Scientist: The target has a tyrosine on a helix beside an open β-strand edge, an aromatic ring for a binder to lean on. What can we learn from this site, starting with these sequences?

The target, a GGDEF domain-containing protein from Limosilactobacillus: LFLAICHSEKKNEQKIKLLEKESERDYLTGLLNYRALSQEINRLANNNEIHNIVIGALDIDHFKKINDTYGHFVGNEVLKYFSTVFREQIHSAFPKHGYVYRFGGEEFTIVVSKHSLEEVYQLLQSIEKLFNLKCQF

The starting design, an 86-residue minibinder: ETVEELIEKLREAFKKLKKYGVKALLVDVDGKKAKVKRSKNGSTKTILFNVDSDDFDDDVSEEIAELILEFLKAAQKLIEAAKEEQ

Structure prediction before any mutation:
Amino acid sequence: LFLAICHSEKKNEQKIKLLEKESERDYLTGLLNYRALSQEINRLANNNEIHNIVIGALDIDHFKKINDTYGHFVGNEVLKYFSTVFREQIHSAFPKHGYVYRFGGEEFTIVVSKHSLEEVYQLLQSIEKLFNLKCQF
Amino acid sequence: ETVEELIEKLREAFKKLKKYGVKALLVDVDGKKAKVKRSKNGSTKTILFNVDSDDFDDDVSEEIAELILEFLKAAQKLIEAAKEEQ
């Protein structure tokens, strides 16, 4: 009996590790997750590409207010929409050098190589303007 | 420190910054520079922060500057840790 319980716990731990290892994407948004970030940093180091790195963290303006006002379903749709636009803009501007990650909540992380802080800042400003034009309430 | 632990330090520093109204933080790891977008009382400002500068914007408190440095140092260690694993 105790051996059967121990084996069951071990199988569950192995299954969880496999699911975590197979997942490099955030379930809700399809953005890269923390595992993908760890792998990218290691890849850049192995290829001697870890110079001129910009790391960013972002929060969606008023996201708590959106959830409080319209509920979690609408909030999740906002996350999906923002994630799609954000990824498309970053990838288009910095092909092979710009990536967007989400680890949960309303926070996003970006890693951009071989581009300056000012270049990344200017792109983020343009993305913000795009959202303001499309998300007027 | 592992890559995963350093990633968590980045997340924790930014979560603390959010409590001060910070909406975006960009750091140039090699250049020791940052751009910070902060919302205060409905107004949003973007502030350039140089780690080696004594010239702080009026809207950058000592607490915010310390958290930006915490984020930047974690980012620098992340890059250094990845180099050493080669």
């Amino acid at each position: 009996l105790f051996l059967a319980i121990c084996h069951s716990e071990k199988k569950n731990e192995q299954k969880i590790k496999l699911l975590e290892k197979e997942s490099e994407r955030d379930y809700l948004t399809g953005l890269l997750n923390y595992r993908a970030l760890s792998q990218e940093i290691n890849r850049l180091a192995n290829n001697n590409e870890i110079h001129n790195i910009v790391i960013g963290a972002l929060d969606i303006d008023h996201f708590k207010k959106i959830n409080d006002t319209y509920g979690h379903f609408v909030g999740n749709e906002v996350l999906k929409y923002f994630s799609t636009v954000f990824r498309e803009q970053i990838h288009s501007a910095f092909p092979k050098h710009g990536y967007v990650y989400r680890f949960g909540g309303e926070e996003f992380t970006i890693v951009v190589s071989k581009h300056s802080l000012e270049e990344v800042y200017q792109l983020l400003q343009s993305i913000e303007k795009l959202f303001n034009l499309k998300c007027q309430f | 420190e592992t890559v995963e632990e350093l990633i968590e330090k980045l997340r924790e520093a930014f979560k603390k910054l959010k409590k001060y109204g910070v909406k975006a933080l960009l750091v140039d790891v090699d250049g020791k520079k940052a751009k910070v977008k902060r919302s205060k009382n409905g107004s949003t400002k973007t502030i350039l922060f140089n780690v080696d500068s004594d010239d702080f914007d009026d809207d950058v408190s000592e607490e915010i500057a310390e958290l930006i440095l915490e984020f930047l140092k974690a980012a620098q260690k992340l890059i250094e840790a990845a180099k050493e694993e080669q």

Colleague: All structures and outcomes here are computational estimates, and none has been measured. That tyrosine is the target's Tyr121. The binder's first strand pairs with the target strand running from Ile53 to Asp59, and both binder helices rest against the surrounding surface. Each candidate is compared with its parent, the best design so far.

Scientist: What do T44S and N50T do, on the binder's third strand?

Colleague: The pair is predicted to leave binding unchanged. Neither position holds a steady contact with the target before or after, so these small polar exchanges have little to act on. Binder Gln86 gains a hydrogen bond to target Asn46, but the starting design remains the parent.

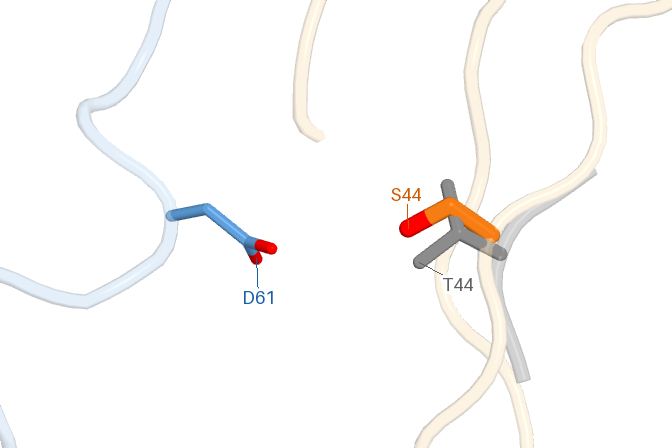
T44S near target Asp61, with the old side chain in gray, the new one in orange and target residues in blue. Throughout, dashed lines are the polar contacts of just the one model drawn; the text counts only contacts that most of the models share.

Scientist: And E85K, at the end of the binder's second helix?

Colleague: It ranks level with the parent and is dropped. Glutamate and lysine both only graze target Asn42, which probably explains why reversing the charge matters so little.

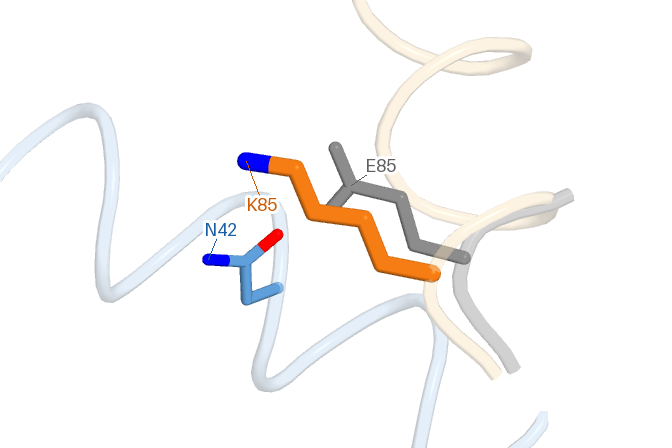
E85K beside target Asn42.

Scientist: What about E4L, in the first helix?

Colleague: No change in binding is expected, so Glu4 stays. The glutamate has no steady partner in this parent, whereas leucine lies against target Tyr34. Meanwhile, binder Val29 loses its packing with target Ile53, and binder Gln86 its hydrogen bond to the backbone of target Ala45. Gains and losses may cancel.

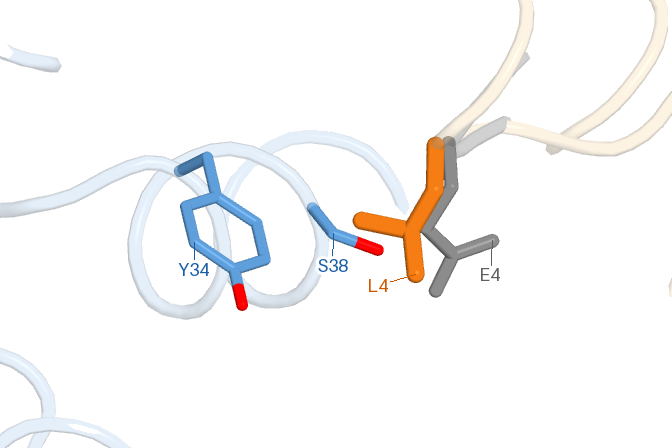
E4L with target Tyr34 and Ser38.

Scientist: How does L26F fare together with Q86L?

Colleague: The combination is computed to be neutral and is set aside. Binder Leu26, on the first strand, sits in a hydrophobic patch formed by target Ile110, Leu117, Val120, Tyr121 and Leu124. Phenylalanine gives up Leu117 but reaches Val54, Gly56 and Leu58. At the binder's tail, Leu86 still touches target Ala45 and Asn46, though it lacks glutamine's hydrogen bond to the Ala45 backbone.

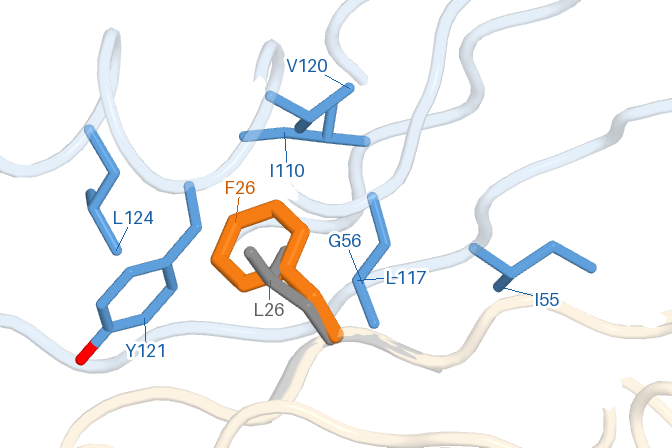
L26F among target Ile55, Gly56, Ile110, Leu117, Val120, Tyr121 and Leu124.

Scientist: What happens with L69K and I79V in the second helix?

Colleague: They rank alongside the parent, which stays. Binder position 69 makes no lasting target contact with either side chain. Binder Ile79 touches target Ile50 and Ile53, and the shorter valine keeps only Ile50, so a little trimming seems tolerable.

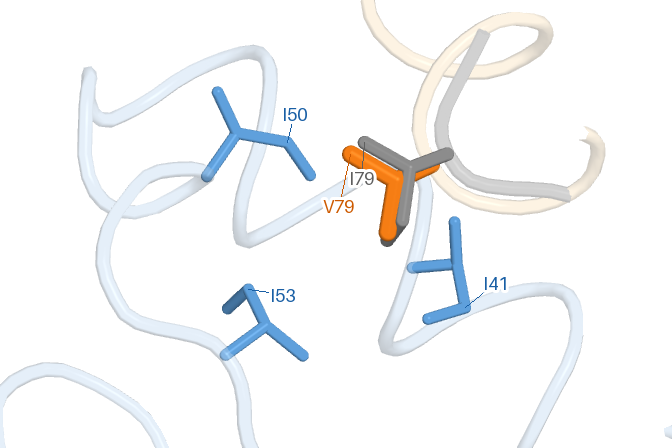
I79V with target Ile41, Ile50 and Ile53.

Scientist: And E85R?

Colleague: It is expected neither to help nor to hurt, and Glu85 remains. Arginine merely brushes target Asn42, as glutamate and lysine do. This position appears too peripheral for its charge to count.

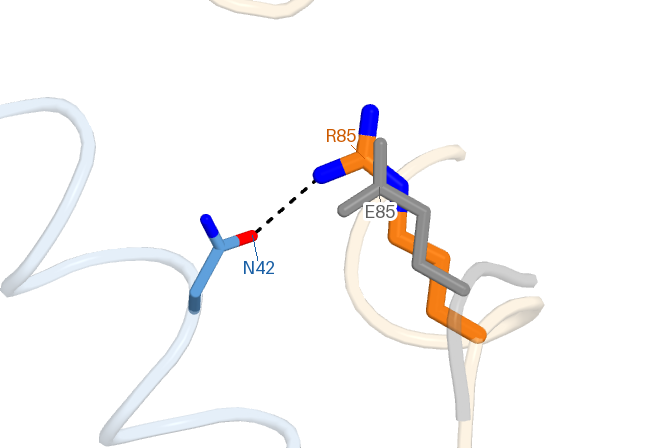
E85R beside target Asn42.

Scientist: What does I7M with V27P do?

Colleague: This candidate is predicted to impair binding severely and is discarded. In the parent's first helix, Ile7 nestles against target Leu37, Ser38 and Phe103, while binder Val27 both touches target Ile55 and pairs with its backbone. The candidate adopts a different pose, with neither new residue steadily engaged. Proline has no amide hydrogen to donate and fits poorly in a paired strand, making it a plausible cause, but the methionine could contribute too.

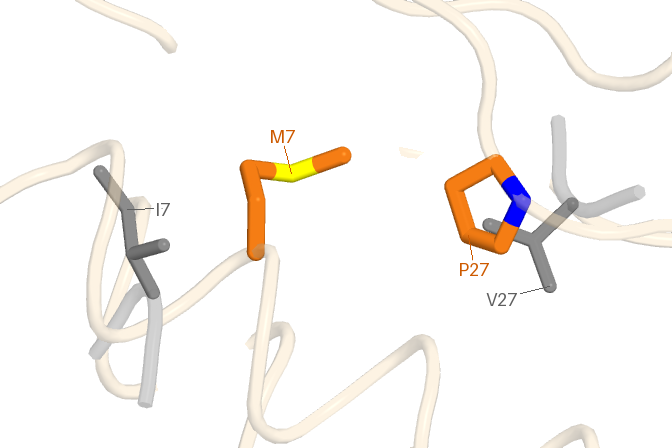
I7M and V27P, with the parent laid onto the candidate's pose and no target residue near enough to draw.

Scientist: How about L26I?

Colleague: Predicted binding holds steady, and the parent keeps Leu26. Isoleucine retains target Leu117, Val120 and Tyr121, loses Ile110 and Leu124, and picks up Gly56. The patch seems to accept more than one hydrophobic shape.

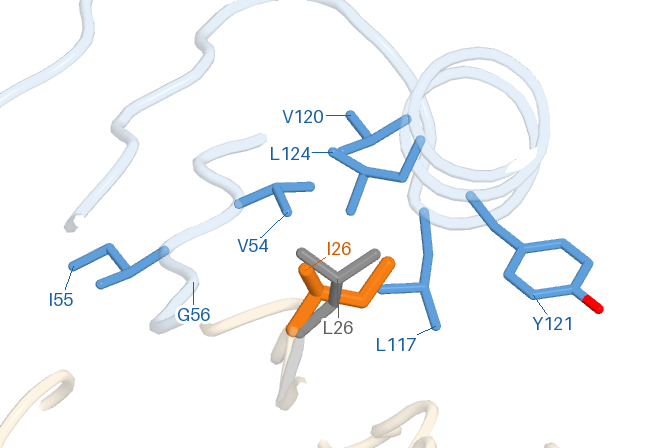
L26I among target Val54, Ile55, Gly56, Leu117, Val120, Tyr121 and Leu124.

Scientist: What comes of L10R with A24P?

Colleague: They rank far worse and are rejected. Binder Leu10, in the first helix, has no steady target contact, and binder Ala24 only skims target Ala57 and Leu58. The candidate cannot be placed on the target with confidence, so there are no reliable new contacts to read. Proline may distort the pairing strand, or arginine may disturb the binder's own core, and this pair cannot tell us which.

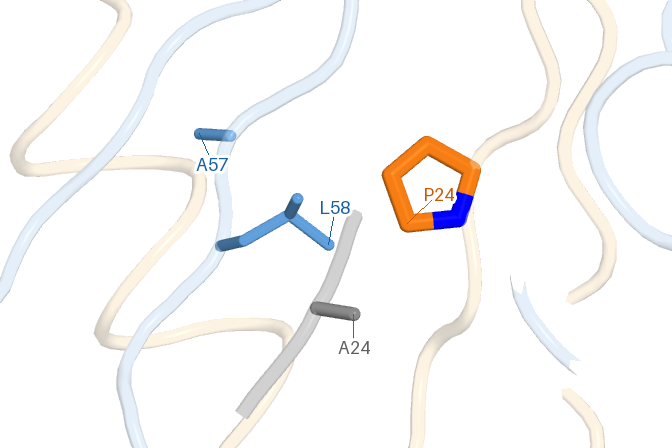
A24P near target Ala57 and Leu58, with the candidate laid onto the parent's pose.

Scientist: And K83M, late in the second helix?

Colleague: That substitution is predicted to improve binding, and this candidate becomes the parent. Binder Lys83 rests against target Ile50. Methionine keeps that contact and adds target Ala45. Both partners are nonpolar, so a flexible, uncharged side chain probably suits them better than one ending in a charge that prefers water.

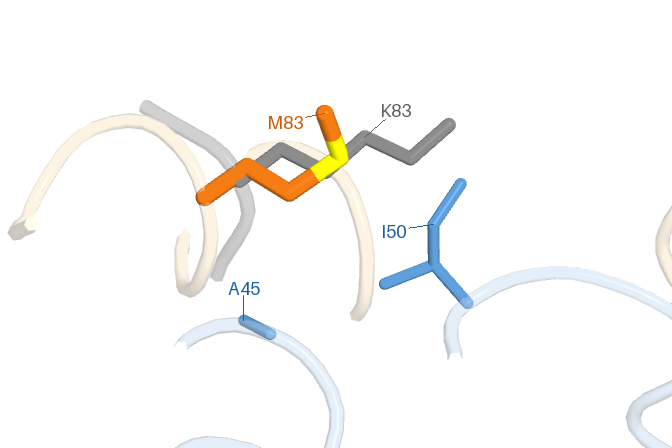
K83M with target Ala45 and Ile50.

Scientist: On that parent, what do F71Y and Q86L give?

Colleague: Their computed effect is neutral, so neither is kept. Binder Phe71, in the second helix, lies over target Ile55 and Ala57. Tyrosine preserves that packing and adds contact with target Gly56, including a hydrogen bond to its backbone. Leu86 touches target Ala45 and Asn46 just as glutamine does. An added hydrogen bond need not pay, perhaps because it replaces bonds to water.

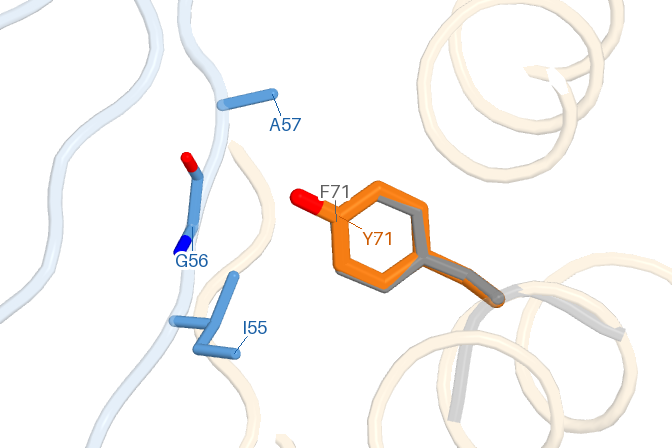
F71Y with target Ile55, Gly56 and Ala57.

Scientist: What about L26F alone?

Colleague: It ties with the parent in the ranking, and Leu26 stays. The ring again trades target Leu117 for Val54 and Gly56, while keeping Ile110, Val120, Tyr121 and Leu124. Leucine apparently covers this patch well enough already.

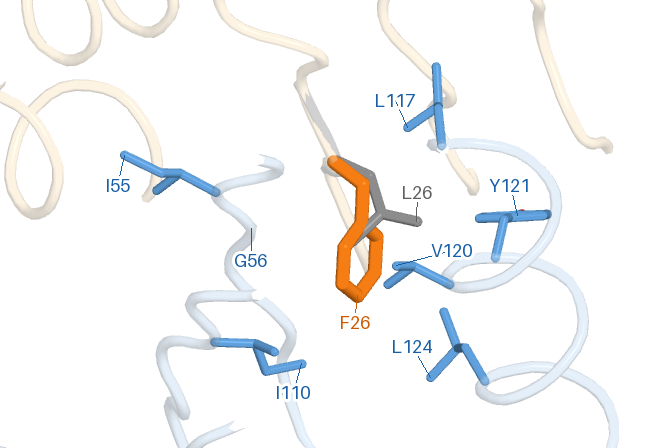
L26F with target Ile55, Gly56, Ile110, Leu117, Val120, Tyr121 and Leu124.

Scientist: How do A24S and D30E turn out?

Colleague: No shift in binding is predicted, and the parent is unchanged. Binder Ser24 settles against target Leu58, which alanine hardly reaches. In the loop after the first strand, binder Asp30 touches and hydrogen-bonds to target His51. The longer glutamate does the same and also bonds to the backbone of target Asn52. Losses elsewhere, including binder Ile79's contact with target Ile41, may offset these gains.

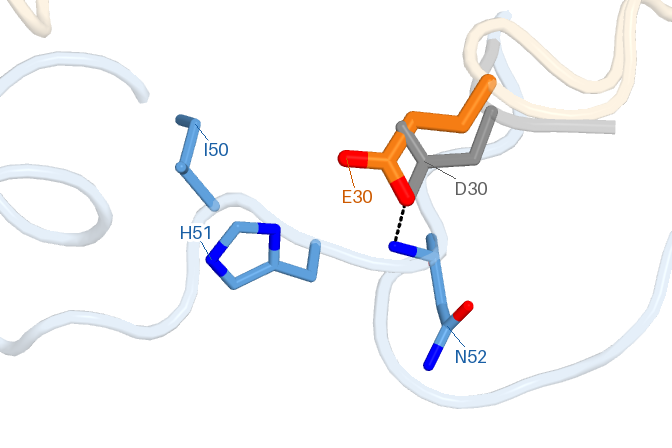
D30E with target Ile50, His51 and Asn52.

Scientist: And A82R, in the second helix?

Colleague: It is expected to hurt, so Ala82 stays. The binder's alanine fits against target Ile41 and Asn42, whereas arginine retains only Ile41. Farther away, binder Ile7 loses target Ser38, binder Val29 loses target Ile53, and binder Glu4 loses a backbone hydrogen bond with target Tyr34. I infer that the long, charged side chain crowds a close approach between helices and nudges the binder.

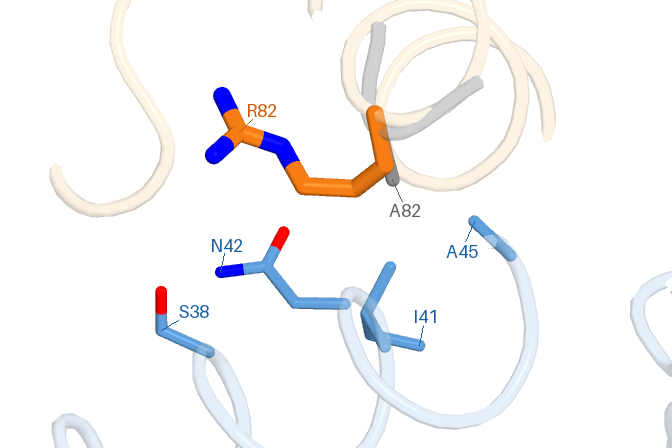
A82R with target Ser38, Ile41, Asn42 and Ala45.

Scientist: What is the outcome for L26W with V27E?

Colleague: The pair is computed to be strongly unfavorable and is not carried forward. Tryptophan touches target Leu117, Tyr121 and Leu124 but misses Ile110 and Val120. Glutamate preserves the backbone pairing with target Ile55 but loses valine's packing against it, and binder Phe71 loses Ile55 too. The tryptophan may be too bulky, the glutamate may bring charge onto a nonpolar surface, or both.

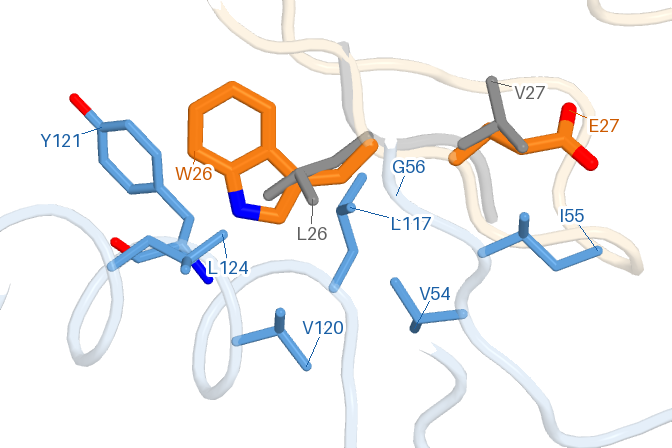
L26W and V27E among target Val54, Ile55, Gly56, Leu117, Val120, Tyr121 and Leu124.

Scientist: And K18L with V27L?

Colleague: This candidate ranks on a par with the parent, which is retained. Binder Lys18, in the first helix, forms salt bridges with target Asp59, Glu106 and Glu107. Leucine still touches Asp59 and Glu107 but cannot bridge them. A new salt bridge from binder Arg11 to target Glu107 may compensate. Leu27 keeps the backbone pairing with target Ile55 without the side-chain packing, so losing that packing alone probably does not explain the outcome of L26W with V27E.

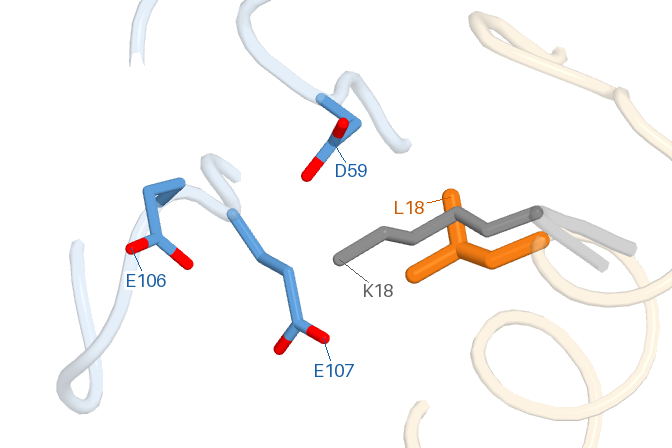
K18L with target Asp59, Glu106 and Glu107.

Scientist: What do A24S and L25I do, side by side on the first strand?

Colleague: Together they are predicted to boost binding, and both are kept. Ser24 again meets target Leu58, and Ile25 maintains leucine's backbone pairing with target Ala57. Elsewhere, binder Glu4 gains a hydrogen bond to target Ser38 and binder Lys37 gains one to target Gln125, while binder Phe14, Val29 and Phe71 each lose some packing. β-branched isoleucine may steady the strand, but the contacts give no clear explanation. A24S is neutral alongside D30E, and L25I never appears alone, so the credit belongs to the pair.

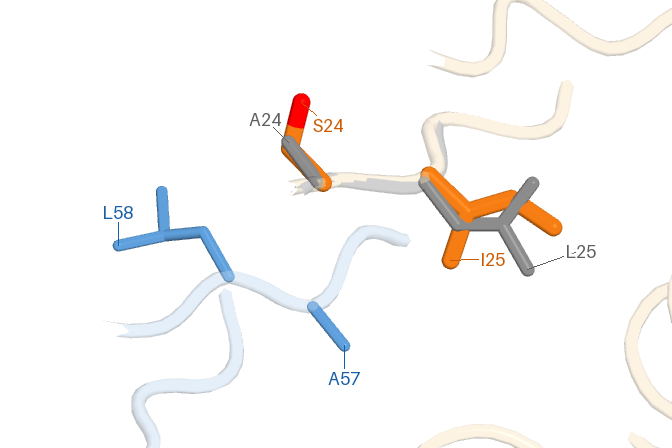
L25I and A24S with target Ala57 and Leu58.

Scientist: Which design comes out best overall?

Colleague: That last candidate, carrying A24S, L25I and K83M. It ranks better than the starting design, and its interface is predicted with confidence.

Its sequence is: ETVEELIEKLREAFKKLKKYGVKSILVDVDGKKAKVKRSKNGSTKTILFNVDSDDFDDDVSEEIAELILEFLKAAQKLIEAAMEEQ

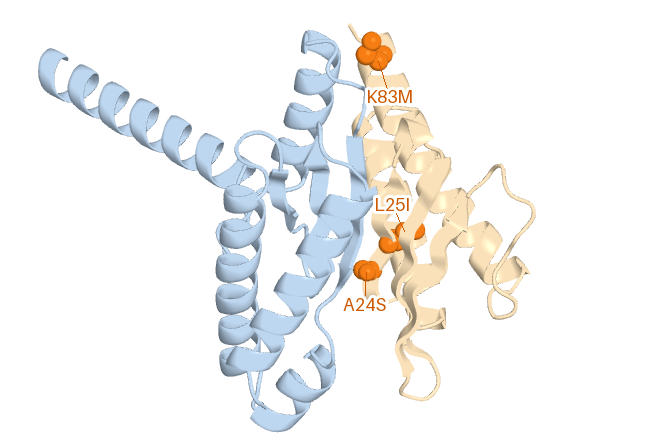
The whole final complex, with the target in pale blue, the binder in pale orange and side chains that differ from the start as orange spheres.

Scientist: So what does this target want from a binder?

Colleague: The predictions favor an intact strand, with binder residues 23, 25, 27 and 29 pairing through their backbones with target Asp59, Ala57, Ile55 and Ile53. On that strand, they favor serine and isoleucine together at 24 and 25, and a nonpolar residue at 27. Position 26 suits leucine, isoleucine or phenylalanine against the patch around target Tyr121.

In the binder's helices, the preferred design keeps Ile7 against target Leu37 and Phe103, and aromatic rings at 14 and 71 near target Ala57. It has a small residue at 82 against target Ile41, and methionine at 83 over target Ala45 and Ile50. Lys18 complements the target's acidic cluster, though it appears replaceable, and the charge at binder position 85 matters little.

The predictions argue against arginine at 82. They also warn against proline in the pairing strand, and against tryptophan at 26 with glutamate at 27, though those warnings rest on paired substitutions.